# A three-helix minibinder against a putative integron gene cassette protein

The binder covers a largely hydrophobic surface of a putative integron gene cassette protein, formed by one helix, a neighboring strand with a short helical turn, and the N-terminal tip. All structures and effects on binding described here come from prediction, not measurement.

Target: MPTTPWTTFRQPDGDREYLVLLTELPLRWFRDLPGFFGHTLRIQSQLRSTSGVIGYSLLARVFRKRFWTLSVWEDEAALKAFVAQAPHLTAMRSLRGKMMNTRFIRWRIRGSEYPPKWPEALGRLTQG

Starting binder: DEMEELLDFVRELLASDKIPPAVIRAMYDLFREQYDDADDEERREVIREIVRLLKEYLERKLA

Computed backbone of the complex, before any changes:
């Protein structure tokens, strides 16, 4: 699968629980790719200065116009704070109407299970 | 066909000369990773051409 290596900002404690988020982003048109990647680069920069993020990995299937983000967070409060701030907030507003149905799935892992595996994460989208 | 549409889009994008090189670099890295996931020769040929165009563009902008 065409995934990025994990970007890890800190090592999780093996005994603690962490929040995992999988986001599926189905883009409608190839013409929106540059804008989508521009937002992605800005969000990656935001993540580097974000408290409470453990790490992330990206998956892209360009010919199907589908993109995924798999990320691990200290807790839901850290995730909510991140989502509510620019540039992530700006990206979500700008991409509205340019995406088909997006999906967001959350679950918990122990730090010893970090990083979550992509096949397992994608399987959760088909199970509900 | 979506393969021709994608290729034409990339040609137009690069001709516009309005996209930041960092975004073009991200596209280059992305398309390079798609090659091994392609399931037919047509997709692989399109990927090779896209990667070539993006690389040439980046080399001109950074030279």
């Amino acid at each position: 699968m065409p995934t990025t290596p994990w970007t890890t900002f800190r090592q999780p404690d093996g005994d603690r629980e962490y929040l995992v988020l999988l986001t599926e982003l189905p883009l409608r048109w190839f013409r929106d790719l540059p804008g989508f990647f521009g937002h992605t680069l800005r969000i990656q920069s935001q993540l580097r200065s974000t408290s409470g993020v453990i790490g992330y990995s990206l998956l892209a299937r360009v010919f199907r116009k589908r993109f995924w983000t798999l990320s691990v967070w200290e807790d839901e409060a850290a995730l909510k704070a991140f989502v509510a701030q620019a540039p992530h907030l700006t990206a979500m507003r700008s991409l509205r109407g340019k995406m088909m149905n997006t999906r967001f799935i959350r679950w918990r892992i122990r730090g010893s299970e970090y990083p979550p595996k992509w096949p397992e994460a994608l399987g959760r989208l088909t199970q509900g | 066909d979506e393969m021709e549409e994608l290729l034409d889009f990339v040609r137009e994008l690069l001709a516009s000369d309005k996209i930041p090189p960092a975004v073009i670099r991200a596209m280059y890295d992305l398309f390079r990773e798609q090659y091994d996931d392609a399931d037919d020769e047509e997709r692989r040929e399109v990927i090779r051409e896209i990667v070539r165009l993006l690389k040439e563009y980046l080399e001109r902008k950074l030279a």

The binder's first helix lies across target F30, R31, P34 and F63. Its second runs past target P34, F37, L41, A60 and V62 toward P2, and its third reaches target F63.

## The central hydrophobic surface

The first candidate carries A38V, at a binder loop position with no lasting target contact. Taken on its own, the substitution appears binding-neutral and is not kept. The valine reaches target F63, but this peripheral contact seems to add little.

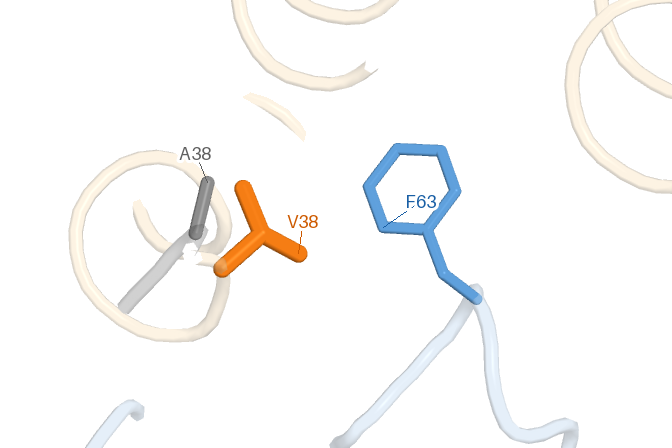
A38V beside target F63, with the old side chain gray, the new one orange and target residues blue. Throughout, dashed lines are the polar contacts of just the one model drawn; a bond that most other predictions lack is treated as absent in the text.

Next comes F9S/L13I/L30F. Binder F9 rests on target F30, R31 and P34, binder L13 on target P34, and binder L30 on target F37, A60 and V62. Modeling suggests a large gain in affinity, and this becomes the running best. Serine retains only target F30, while the other two keep their partners. Elsewhere, binder M27 gains target P34 and binder D37 gains target M1, while binder E2 loses its salt bridge to target K65. The new ring may fill its hydrophobic site better, though the three substitutions share the credit.

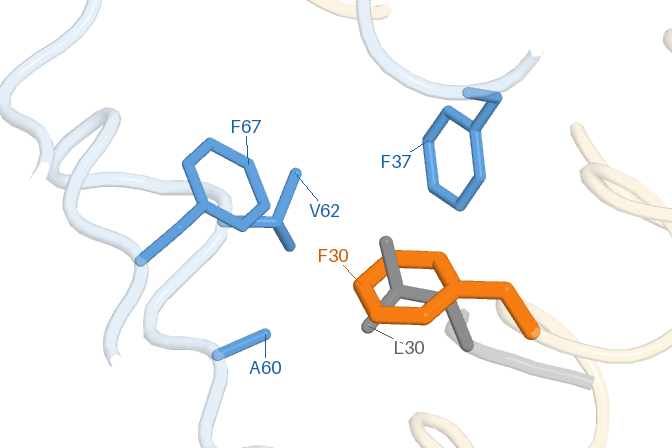
L30F with target F37, A60, V62 and F67.

In E2K/L6R/F31R, binder E2 only grazes target F30 and F63, binder L6 sits against both, and binder F31 covers target V62. This sequence is predicted to bind far more loosely and is dropped. No reliable pose emerges, but putting two arginines into hydrophobic contacts is a plausible cause.

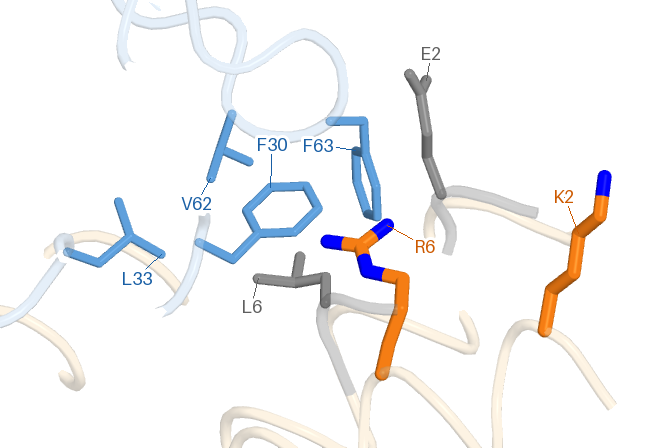
L6R and E2K, laid onto the earlier design's pose, with target F30, L33, V62 and F63.

V23P replaces a valine early in the binder's second helix that touches target P34. The computed outcome is no real change, so the running best stands. Proline holds that contact, and small shifts bring binder I13, A26 and M27 against target R31, F37 and L33, respectively. Proline is often tolerated near the start of a helix, which may explain this.

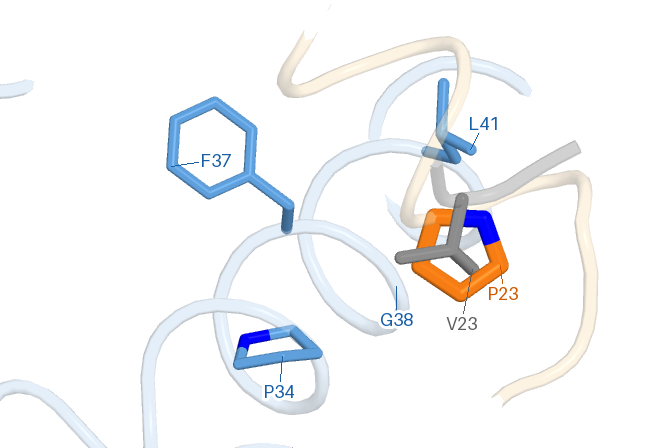
V23P with target P34, F37, G38 and L41.

F31R now comes singly, removing the binder ring that covers target V62. On its own it appears to disfavor binding strongly, and it is discarded. The arginine finds no stable partner, the pose shifts, and binder F30 leaves target F37 and V62. New hydrogen bonds from binder Q34 to the target backbone do not compensate. Binder F31 probably helps seat its neighbor, and its loss could suffice to explain the earlier triple substitution.

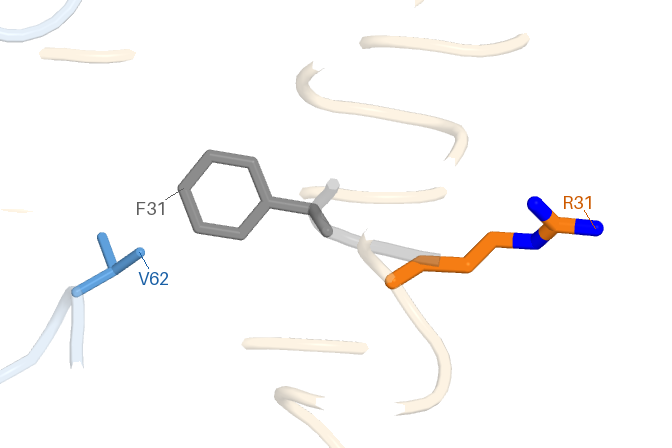
F31R with target V62.

## The N-terminal tip and the flanking helix

In I19T/D37V, binder I19 touches target P34 from a loop, while binder D37 lies against target M1 and P2 and hydrogen-bonds to the M1 backbone. The model suggests a gain in affinity, making this the running best. Threonine keeps target P34, and valine keeps only target P2. A nonpolar side chain may suit that proline better than a carboxylate, but neither substitution is tested alone.

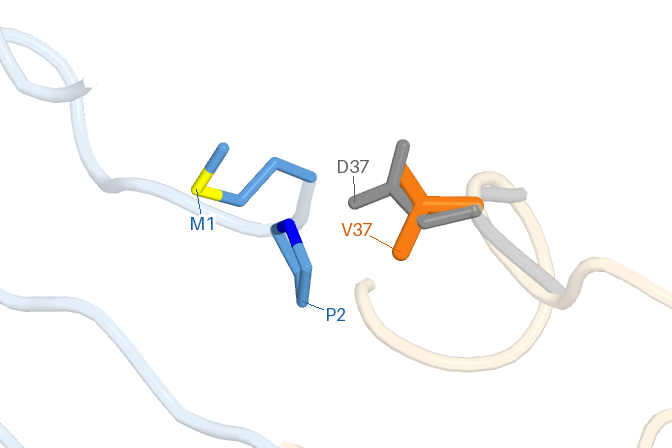
D37V with target M1 and P2.

L6R/S9A/M27Q alters binder L6, against target F30 and F63; binder S9, against target F30; and binder M27, against target P34 and F37. The candidate is predicted to bind much more weakly and is set aside. It docks differently: alanine still meets target F30, glutamine hydrogen-bonds to the target A60 backbone and touches V62, and arginine lies near the like-charged target R64. Lost hydrophobic packing and repulsion probably both contribute.

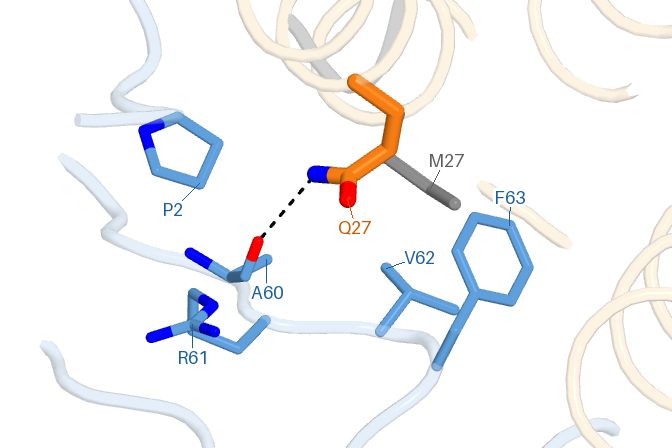
M27Q, with the old binder laid onto the new pose, beside target P2, A60, R61, V62 and F63.

S9D/T19I/F30L changes the binder's serine against target F30, its threonine against target P34, and its ring against target F37, A60 and V62. The predicted result is a large loss, and the running best stays. The model cannot place this binder with confidence. Two substitutions restore starting residues and the third puts a charge beside an aromatic ring, but their effects cannot be separated here.

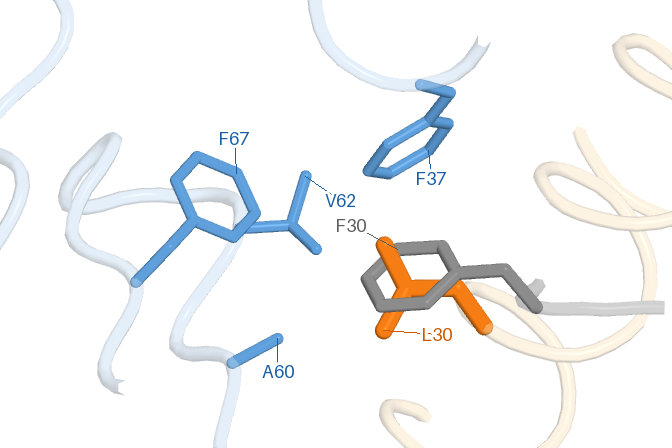
F30L with target F37, A60, V62 and F67.

## Around target F63 and V62

M3E replaces a binder methionine lying against target F63. By itself it appears to favor binding, and it is carried into the running best. Glutamate still touches the ring, so the contacts do not explain the gain. Its charge may complement nearby target R64 and K65, although no salt bridge appears.

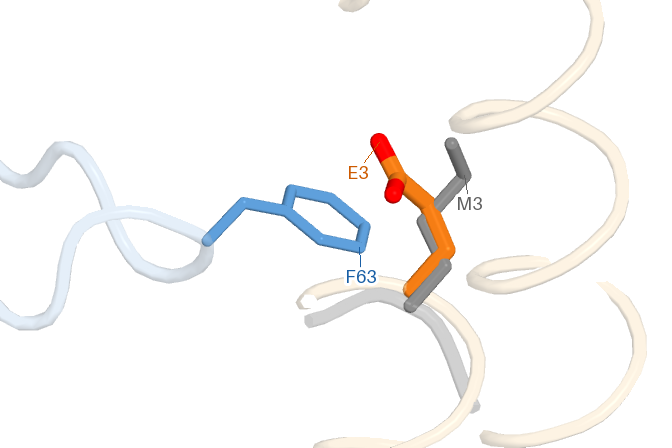
M3E beside target F63.

F30Y adds a hydroxyl to the binder ring set against target F37, A60 and V62. Modeling suggests a steep fall in affinity, so phenylalanine stays. Tyrosine keeps all these partners and hydrogen-bonds to the backbone of target A60 and V62, while binder V37 loses target P2. The hydroxyl may crowd the site, or cost more to strip of water than its bonds repay.

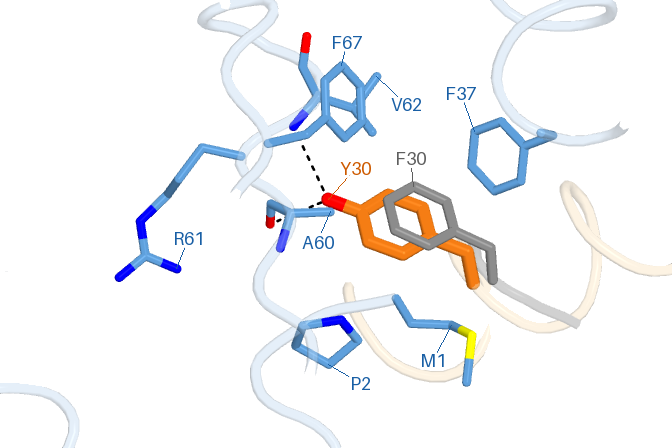
F30Y with target M1, P2, F37, A60, R61, V62 and F67.

In E2L/E33D, binder E2 merely brushes target F30 and F63, and binder E33 has no persistent partner. The sequence is expected to bind about as tightly as before and is not adopted. Leucine settles on target F30, aspartate stays free, and binder E5 forms a salt bridge with target K65. These contacts are probably too exposed to matter much.

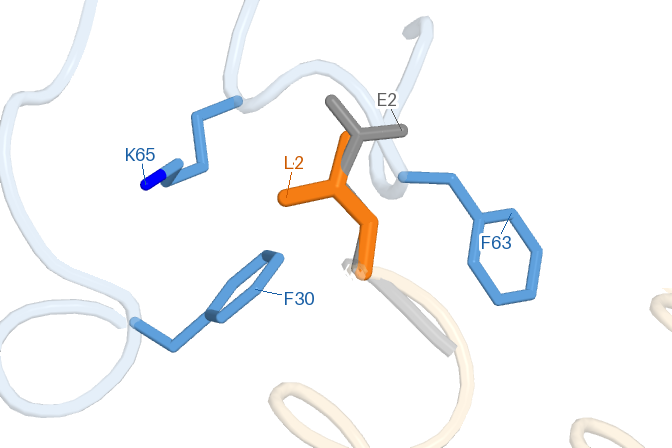
E2L with target F30, F63 and K65.

F30L returns alone, shrinking the binder side chain that meets target F37, A60 and V62. The computed outcome is a loss, and it is not kept. Leucine holds target F37 and V62 but loses A60, as binder Q34 moves in toward A60 and V62. Together with the tyrosine result, this suggests a site that favors a full ring without a polar tip.

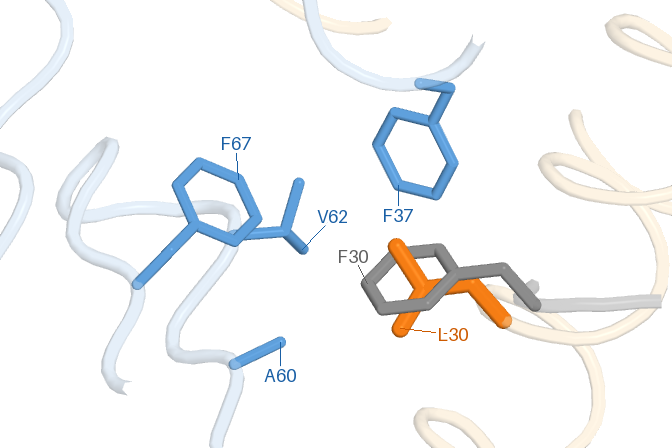
F30L, made singly, with target F37, A60, V62 and F67.

## The rim of the interface

R25Q/Q34L/R43Q involves binder R25, which has no regular contact; binder Q34, which skims target P2, A60 and V62; and binder R43, which lies on target F63 near R64. Together they appear binding-neutral and are left behind. Binder Q25 stays free, leucine meets target P2, and binder Q43 keeps target F63 without the like-charge pairing. That repulsion may be mild, unless the changes offset one another.

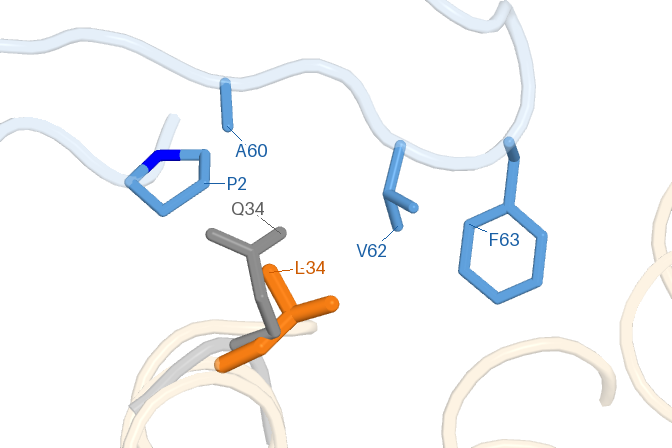
Q34L with target P2, A60, V62 and F63.

I47T shortens a side chain of the binder's third helix that touches target F63. Modeling suggests that affinity is retained, and the running best is unchanged. Threonine hardly reaches the ring, implying that this contact carries little weight.

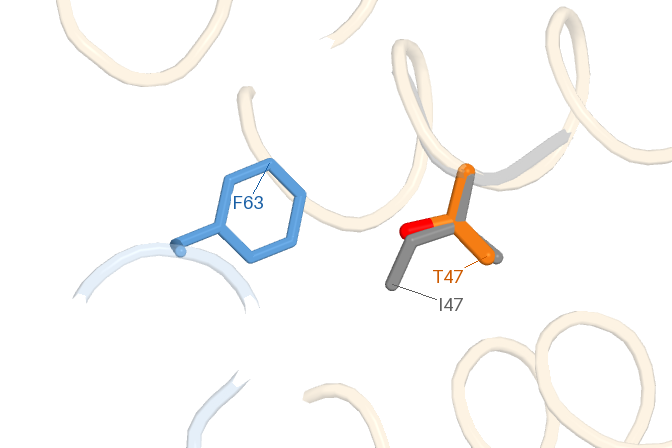
I47T beside target F63.

In E12D/A22P/Q34L, binder E12 has no settled contact, binder A22 grazes target L41, and binder Q34 lightly touches target P2, A60 and V62. Predicted binding is about as tight as before, so nothing is carried forward. Aspartate and proline behave like their predecessors, and leucine again finds target P2 without evident benefit.

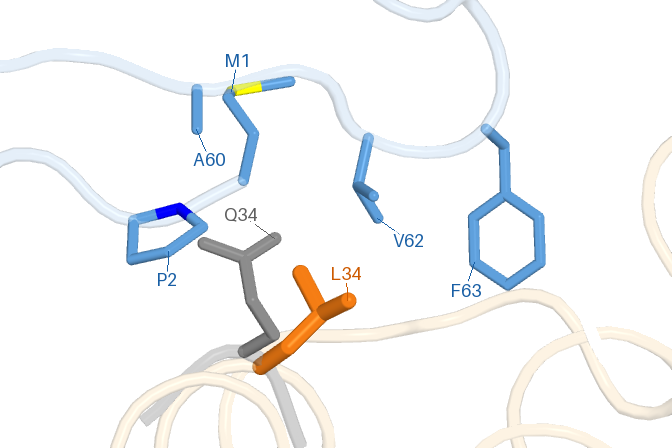
Q34L with target M1, P2, A60, V62 and F63.

E3Q/E5R/V46K changes binder E3 and V46, both against target F63, and binder E5, against target F30. The modeled outcome is a loss, and the candidate is passed over. Each new residue keeps its partner, and binder E2 regains its salt bridge to target K65. All three substitutions make the binder more positive near target R64 and K65, so electrostatics is a likely cause, though no single one can be blamed.

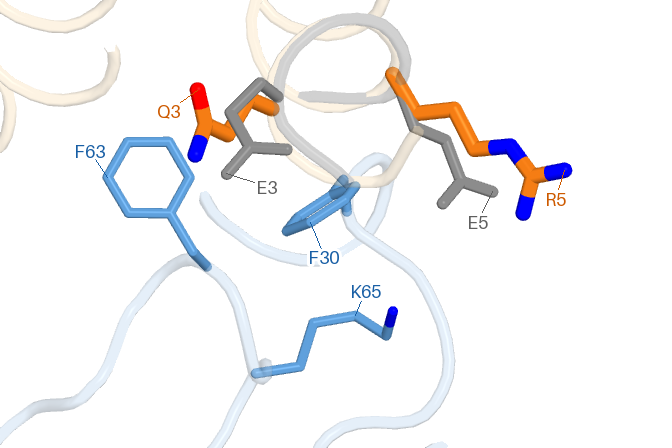
E5R and E3Q with target F30, F63 and K65.

## What the target favors

The overall best carries M3E/F9S/L13I/I19T/L30F/D37V. It has a confidently modeled interface and is predicted to bind far better than the start.

Final binder: DEEEELLDSVREILASDKTPPAVIRAMYDFFREQYDVADDEERREVIREIVRLLKEYLERKLA

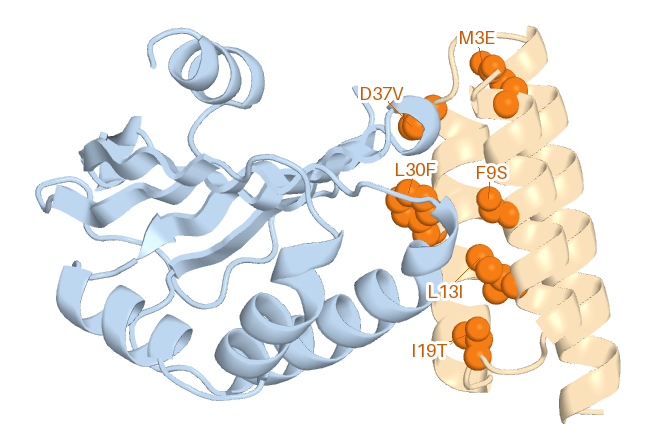
The final complex, with the target pale blue, the binder pale orange and side chains that differ from the start as orange spheres.

The predictions favor a hydrophobic center built on two binder phenylalanines: F30 against target F37, A60 and V62, and F31 over target V62. Leucine at binder position 30 is less favorable, and tyrosine there or arginine at 31 much less so. Binder L6, against target F30 and F63, and M27, against target P34 and F37, are probably best left nonpolar, although both were changed only in combinations.

Around this center, the predictions favor glutamate at binder position 3 and accommodate serine at 9, isoleucine at 13, threonine at 19 and valine at 37. Binder positions 23, 34, 38 and 47 appear tolerant, and extra rim contacts bring little. The changes to avoid are polar groups in the hydrophobic center, even when they form hydrogen bonds, and probably added positive charge near target R64 and K65.